# Designing a minibinder against a leptin-like protein

The target is a leptin-like protein from Syngnathinae.

Target sequence: MEYITLAVLVFISHAWGTATAAHAPPNPVKMKHDIMWRSNQLLNKLVEKKYPNNATILGPPDQVDGLSSLTSLLEGYEDLIPSSESQVKAEIKSLKGFLDLWKKRHCGGDDRVKSTPAAGSALQLLQSYRTFVPIINVQAHLRVKNILTQLKDNKGNLDKC

Starting binder: GEQEEEEEFLAEFIEMAEQFMKAMAEEIGKDGDEDDKEEAQEEIEEMRKFLRQARRRLRRARR

In silico complex, binder last:
């Protein structure tokens, strides 16, 4: 068993999920700090990634408006990224997992119904072209990059449900 | 409204796909082993097939 795999399992068992001893959950300030740190690490990786020349976002930009839109958009774009990019998919899923736990704590457990993006959203359009893997992959990366940039520029999105 | 928004998206998608194919063709002309070149050529051919369909769909939508 590799030490990296063991360290990940120990981290998960201590972080936010389960405890064999009485653990106090992290305070809200630490939870949001951890989310922003993870978001910024992923954003830095996406900024450094090389895309084809002149690659731009197709269609209107997404509007991040609180935790519900943030988690719904990340889920949708993660699904569009091909399985060959397993590391980036895992990082998006992990970030969404932390956001979901924070949303449950901050917004209440009873309001965990996911909202769908508005009709005519860029996500729906990209989903209808998902078989164009090379282009859709680039678009999904650019969309996640844009979403995380919006979060970085307005951390208040973590306080709106 | 919504039909015009989809038409504009499709036109922009076609333009980006053409730029993407041009960039891939330029990269194939530089350094790379033959296995990488064959895979890139196959991807370009698949994109060309889709682009013909997308252009046909856009032309019909603009009538």
């Amino acid at each position: 068993m590799e030490y990296i795999t063991l360290a990940v399992l120990v981290f998960i068992s201590h972080a936010w999920g389960t405890a064999t001893a009485a653990h106090a959950p992290p305070n809200p300030v630490k939870m949001k700090h951890d989310i922003m740190w993870r978001s910024n690490q992923l954003l830095n990786k996406l900024v450094e990634k090389k895309y084809p020349n002149n690659a731009t976002i197709l269609g209107p930009p997404d509007q991040v408006d609180g935790l519900s839109s943030l988690t719904s958009l990340l889920e949708g774009y993660e699904d569009l990224i091909p399985s060959s990019e397993s590391q980036v998919k895992a990082e998006i899923k992990s970030l969404k997992g932390f956001l979901d736990l924070w949303k449950k704590r901050h917004c209440g457990g009873d309001d965990r119904v996911k909202s769908t993006p508005a009709a005519g959203s860029a996500l729906q359009l990209l989903q209808s072209y998902r078989t164009f893997v090379p282009i859709i992959n680039v678009q999904a990366h650019l969309r996640v990059k844009n979403i995380l940039t919006q979060l970085k520029d307005n951390k208040g999105n973590l306080d709106k449900c | 409204g919504e039909q015009e928004e989809e038409e504009e998206f499709l036109a922009e998608f076609i333009e980006m796909a053409e730029q993407f194919m041009k960039a891939m063709a330029e990269e194939i002309g530089k350094d790379g082993d033959e296995d990488d070149k064959e895979e890139a050529q196959e991807e370009i051919e698949e994109m060309r097939k889709f682009l013909r369909q997308a252009r046909r769909r856009l032309r019909r939508a603009r009538r």

All structures here are modeled, so every effect on binding is a prediction rather than a measurement.

## 1. Position 9

The first mutant has glutamate in place of Phe9, in the binder's first helix. The starting design has no reliable docked position, so the old residue's partners are unknown. Adding this change should make binding weaker. The mutant does not dock convincingly either, leaving no contacts to explain the result.

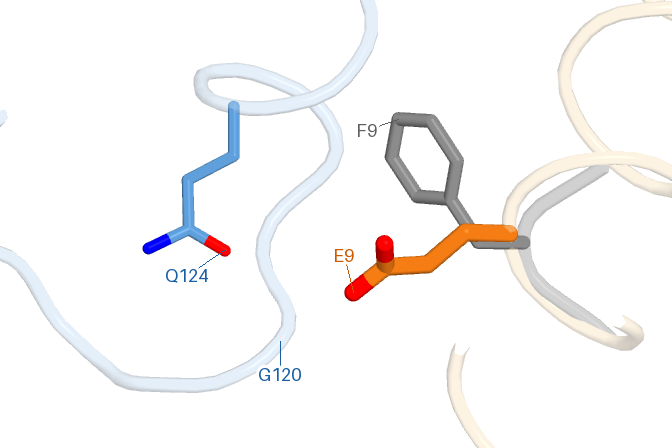
Glutamate in place of Phe9, with the old binder laid onto the new pose: old side chain gray, new one orange, and target Gly120 and Gln124 blue. Here and below, any dashes link polar atoms that lie close in one sampled model; the text counts only contacts that most of the models share.

## 2. Positions 9 and 20

The binder takes tyrosine in place of Phe9 and valine in place of Phe20, both first-helix residues without known partners. The pair appears detrimental to predicted binding. Placement remains uncertain, and neither change can be singled out.

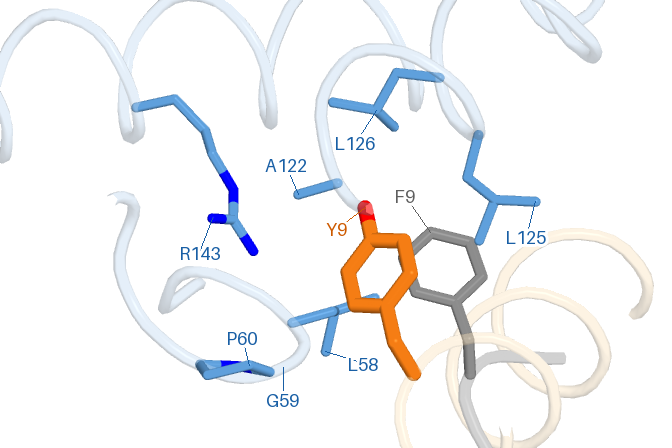
Tyrosine in place of Phe9, with target residues including Leu58, Leu125 and Leu126.

## 3. Positions 2 and 17

This mutant has serine in place of Glu2 and phenylalanine in place of Ala17, also first-helix residues without known partners. Relative to the current lead, still the starting design, the modeled interaction is weaker. Again there is no trustworthy pose to interpret.

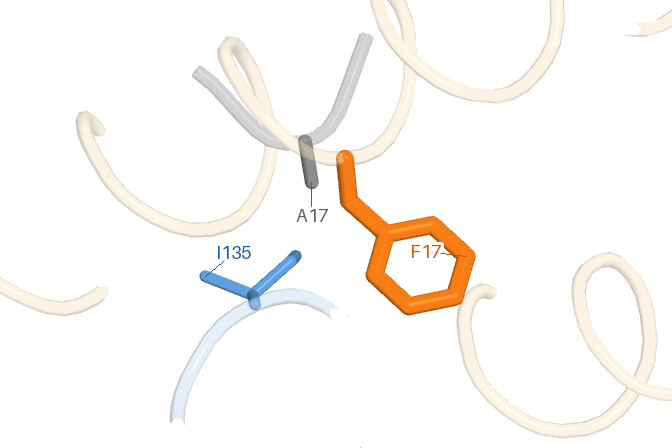
Phenylalanine in place of Ala17, with target Ile135.

## 4. Position 13

Next comes methionine in place of Phe13, whose partners are likewise unknown. The computed result is a binder better able to bind the target, and it becomes the current lead. A credible pose emerges, with Met13 against target Leu58, Tyr129, Phe132 and Ile135. A flexible chain probably fits among these hydrophobic residues better than a rigid ring.

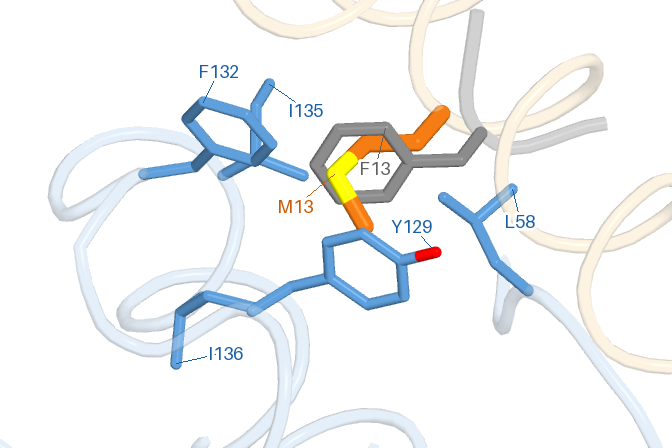
Methionine in place of Phe13, with target Leu58, Tyr129, Phe132, Ile135 and Ile136.

## 5. Positions 6 and 16

The binder takes lysine in place of Glu6, which touches target Leu125, and phenylalanine in place of Met16, which touches target Ala55, Thr56, Leu58 and Ile135. This mutant is predicted to bind more strongly, and both changes carry forward.

Lys6 lies against target Tyr129 and hydrogen-bonds to it through the binder's backbone. Phe16 exchanges Thr56 for Val138, plausibly covering the hydrophobic surface better. Binder Ala23 and Phe50 now reach target Pro52 and Ile135 respectively, while binder Phe20 leaves Ile135. Either change could be responsible.

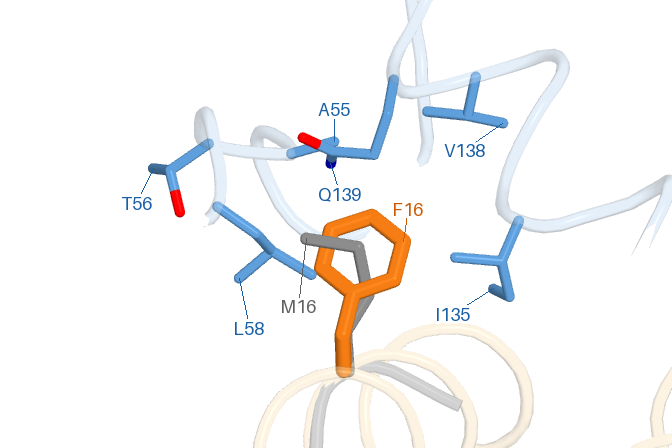
Phenylalanine in place of Met16, with target residues including Ala55, Leu58, Ile135 and Val138.

## 6. Positions 6 and 11

Here the binder has glutamine in place of Lys6, a partner of target Tyr129, and leucine in place of Ala11, which has no stable contact. Adding these changes should make binding weaker.

Gln6 keeps the backbone hydrogen bond but loses the packing, and Leu11 finds no partner. Binder Gln53 gains target Phe132, while binder Ala17 loses target Ile135. Lost packing or an exposed leucine could explain the decline.

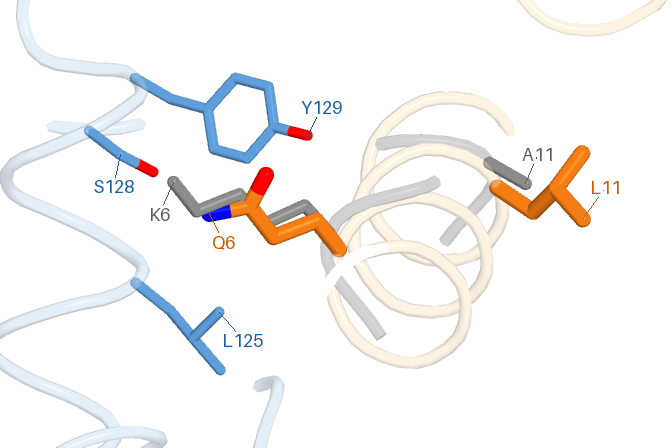
Glutamine in place of Lys6 and leucine in place of Ala11, with target Leu125, Ser128 and Tyr129.

## 7. Position 5

This mutant has methionine in place of Glu5, which makes no lasting contact with the target. The change appears inconsequential for predicted binding and is not kept. Met5 reaches target Gly120, but a loop glycine probably offers little surface to bury.

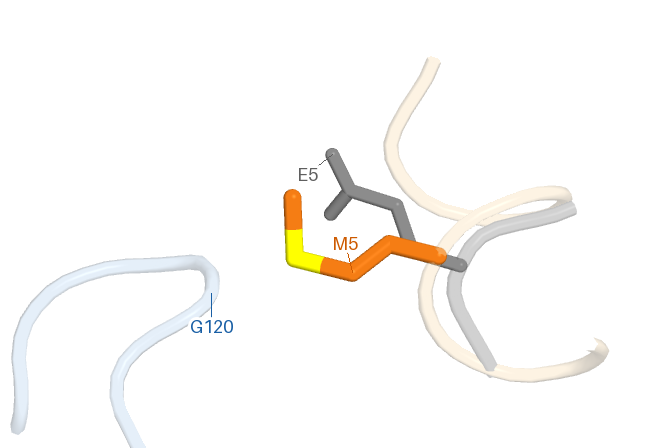
Methionine in place of Glu5, with target Gly120.

## 8. Position 10

The binder takes methionine in place of Leu10, which rests on target Tyr129. Relative to the current lead, the computed interaction is weaker. Met10 touches the same tyrosine, so the contacts do not explain the loss. Perhaps its more flexible chain costs more to immobilize.

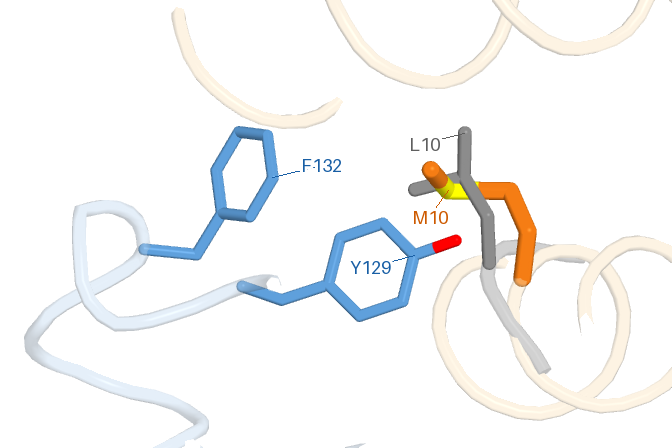
Methionine in place of Leu10, with target Tyr129 and Phe132.

## 9. Positions 9 and 20

Now the binder has methionine in place of both Phe9 and Phe20. Phe9 lies against target Leu58, Gly59, Leu125, Leu126 and Tyr129, and Phe20 against target Tyr51, Pro52 and Val138. These changes are expected to leave the binder less able to bind.

Met9 loses Gly59, Met20 loses Tyr51, and binder Met47 leaves target Ile135. Broad rings may fill these sites better, although their separate contributions are unresolved.

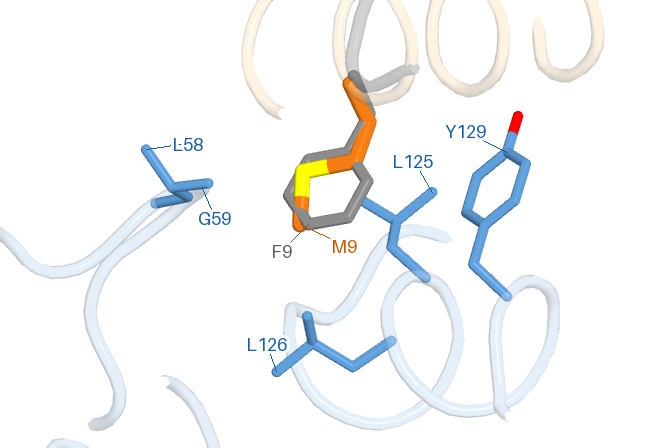
Methionine in place of Phe9, with target Leu58, Gly59, Leu125, Leu126 and Tyr129.

## 10. Position 13

This mutant has tyrosine in place of Met13, which sits among target Leu58, Tyr129, Phe132 and Ile135. It is predicted to bind far less strongly, and no longer docks reliably. Since phenylalanine also fares worse than methionine here, the site seems too cramped for an aromatic ring.

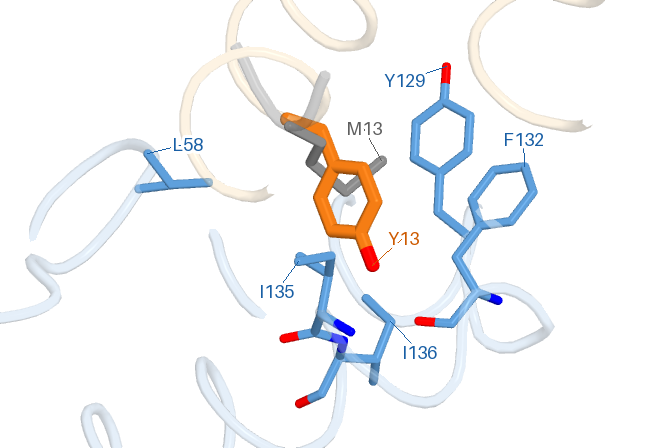
Tyrosine in place of Met13, laid onto the earlier design's pose, with target Leu58, Tyr129, Phe132, Ile135 and Ile136.

## 11. Positions 9 and 20

The binder takes tyrosine in place of Phe9, from the patch around target Leu125, and leucine in place of Phe20, beside target Tyr51, Pro52 and Val138. Adding the pair should make binding much weaker. The pose becomes uncertain. A buried hydroxyl at position 9, poorer filling at position 20, or both could be the cause.

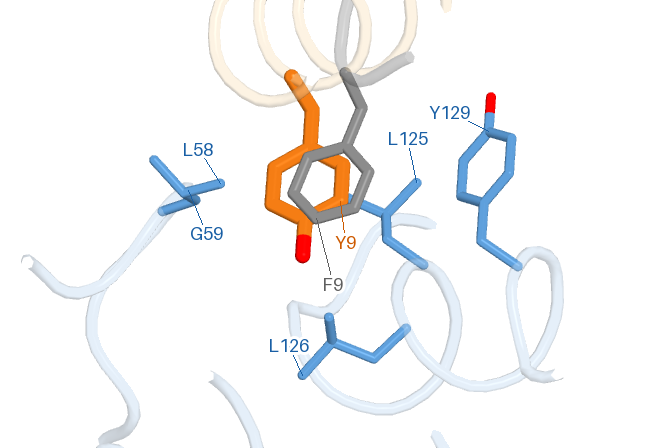
Tyrosine in place of Phe9, with target Leu58, Gly59, Leu125, Leu126 and Tyr129.

## 12. Position 16

Next is leucine in place of Phe16, which touches target Ala55, Leu58, Ile135 and Val138. The change appears detrimental to modeled binding.

Leu16 retains only Leu58 and Ile135. Binder Phe20 returns to Ile135, while the Lys6 hydrogen bond, the Ala23 contact and Phe50's contact with Ile135 disappear. This reverses several shifts seen in mutant 5, suggesting that the ring helps seat the whole binder.

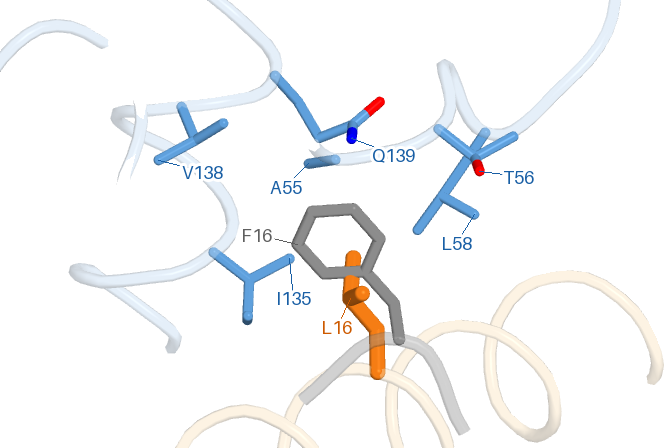
Leucine in place of Phe16, with target residues including Ala55, Leu58, Ile135 and Val138.

## 13. Position 9

This mutant has asparagine in place of Phe9, which packs against target Leu58, Gly59, Leu125, Leu126 and Tyr129. Relative to the current lead, the predicted interaction is far weaker, and no dependable pose remains. A small polar amide is probably a poor substitute for a ring against this leucine-rich surface.

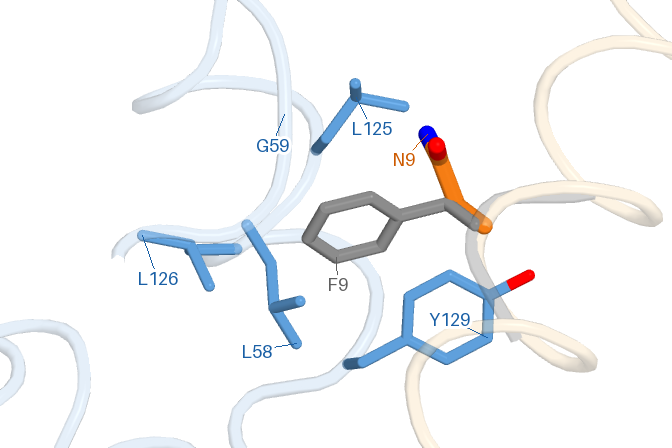
Asparagine in place of Phe9, laid onto the earlier design's pose, with target Leu58, Gly59, Leu125, Leu126 and Tyr129.

## 14. Positions 50 and 57

The binder's second helix takes glycine in place of Phe50, which touches target Phe132 and Ile135, and leucine in place of Arg57, which touches target Tyr129. The mutant is expected to be about as able to bind, and the current lead stays.

Gly50 only grazes Phe132, and Leu57 has no persistent partner. The old contacts may contribute little, or the changes may offset each other.

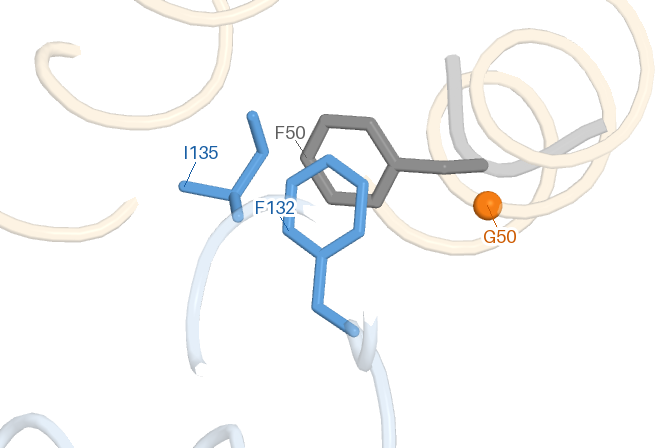
Glycine in place of Phe50, with target Phe132 and Ile135.

## 15. Position 23

The first helix takes threonine in place of Ala23, which touches Pro52 in a target loop. This mutant is predicted to bind more strongly and becomes the current lead.

Thr23 keeps Pro52 and both packs against and hydrogen-bonds to target Asn54. Binder Glu27 gains a hydrogen bond to the backbone of target Asn53, binder Asp36 forms a salt bridge with target Lys50, and binder Phe50 reaches target Pro134. Binder Phe9 and Ala17 lose target Gly59 and Ile135 respectively. Threonine's methyl and hydroxyl groups probably suit this partly polar loop.

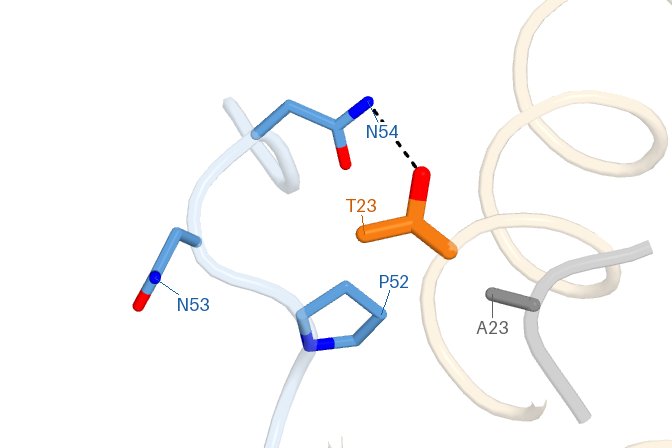
Threonine in place of Ala23, with target Pro52, Asn53 and Asn54.

## 16. Position 27

This mutant has glutamine in place of Glu27, which touches target Pro52 and Asn53 and hydrogen-bonds to the latter's backbone and side chain. Adding the change should leave binding about the same, and it is not kept.

Gln27 preserves the packing and the backbone bond, while the side-chain bond and binder Phe50's contact with target Pro134 are lost. The negative charge seems dispensable.

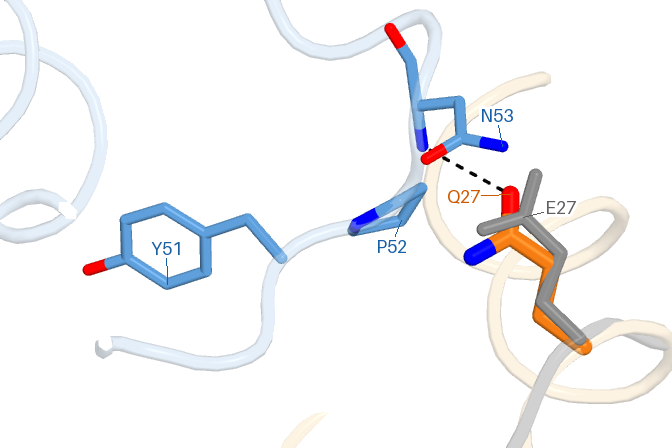
Glutamine in place of Glu27, with target Tyr51, Pro52 and Asn53.

## 17. Position 50

The binder takes alanine in place of Phe50, which touches target Phe132, Pro134 and Ile135. The change appears beneficial to predicted binding and is kept.

Ala50 retains Pro134 and Ile135. Binder Phe9, Met13 and Ala17 pick up target Gly59, Phe132 and Ile135 respectively, while binder Leu10, Glu46 and Arg57 lose target Phe132, Pro134 and Tyr129. Removing the ring may let the first helix settle better. Unlike the glycine in mutant 14, alanine also keeps a methyl contact and favors a helix, though that mutant's second change clouds the comparison.

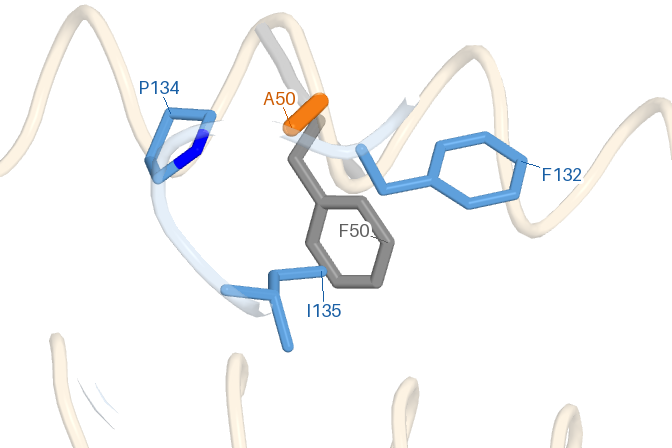
Alanine in place of Phe50, with target Phe132, Pro134 and Ile135.

## The best design and what the target wants

Mutant 17 is the best overall, carrying Lys6, Met13, Phe16, Thr23 and Ala50. It has a confidently modeled interface and is predicted to bind far better than the start.

Final binder: GEQEEKEEFLAEMIEFAEQFMKTMAEEIGKDGDEDDKEEAQEEIEEMRKALRQARRRLRRARR

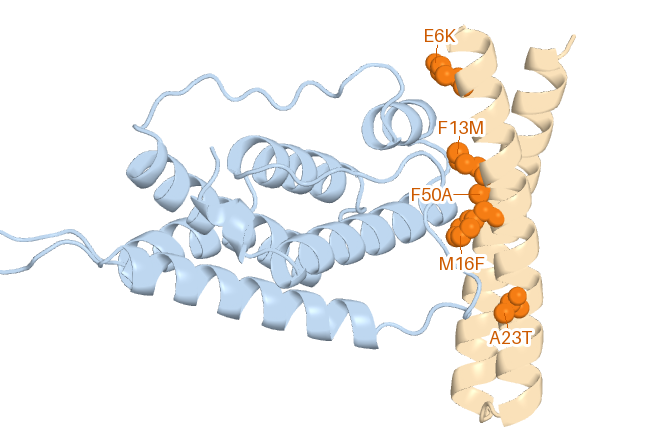
The final complex, with the target pale blue, the binder pale orange, and side chains that differ from the start as orange spheres.

The predictions favor a hydrophobic stripe along the binder's first helix. They prefer Phe9 against target Leu58, Leu125, Leu126 and Tyr129, Leu10 on Tyr129, and flexible Met13 among Leu58, Tyr129, Phe132 and Ile135. Phe16 covers target Ala55, Leu58, Ile135 and Val138, and Phe20 extends the stripe to Tyr51 and Pro52. At its ends, binder Thr23 hydrogen-bonds to target Asn54, and the backbone of Lys6 to Tyr129. The evidence for Lys6 and Phe20 comes only from paired changes.

On the second helix, the predictions favor small Ala50, which joins Met47 against target Pro134 and Ile135, while binder Gln53, Ala54 and Arg57 border target Phe132. They argue against polar or charged residues at binder position 9, aromatic rings at 13, smaller side chains at 16 and probably 20, and a bulky ring at 50.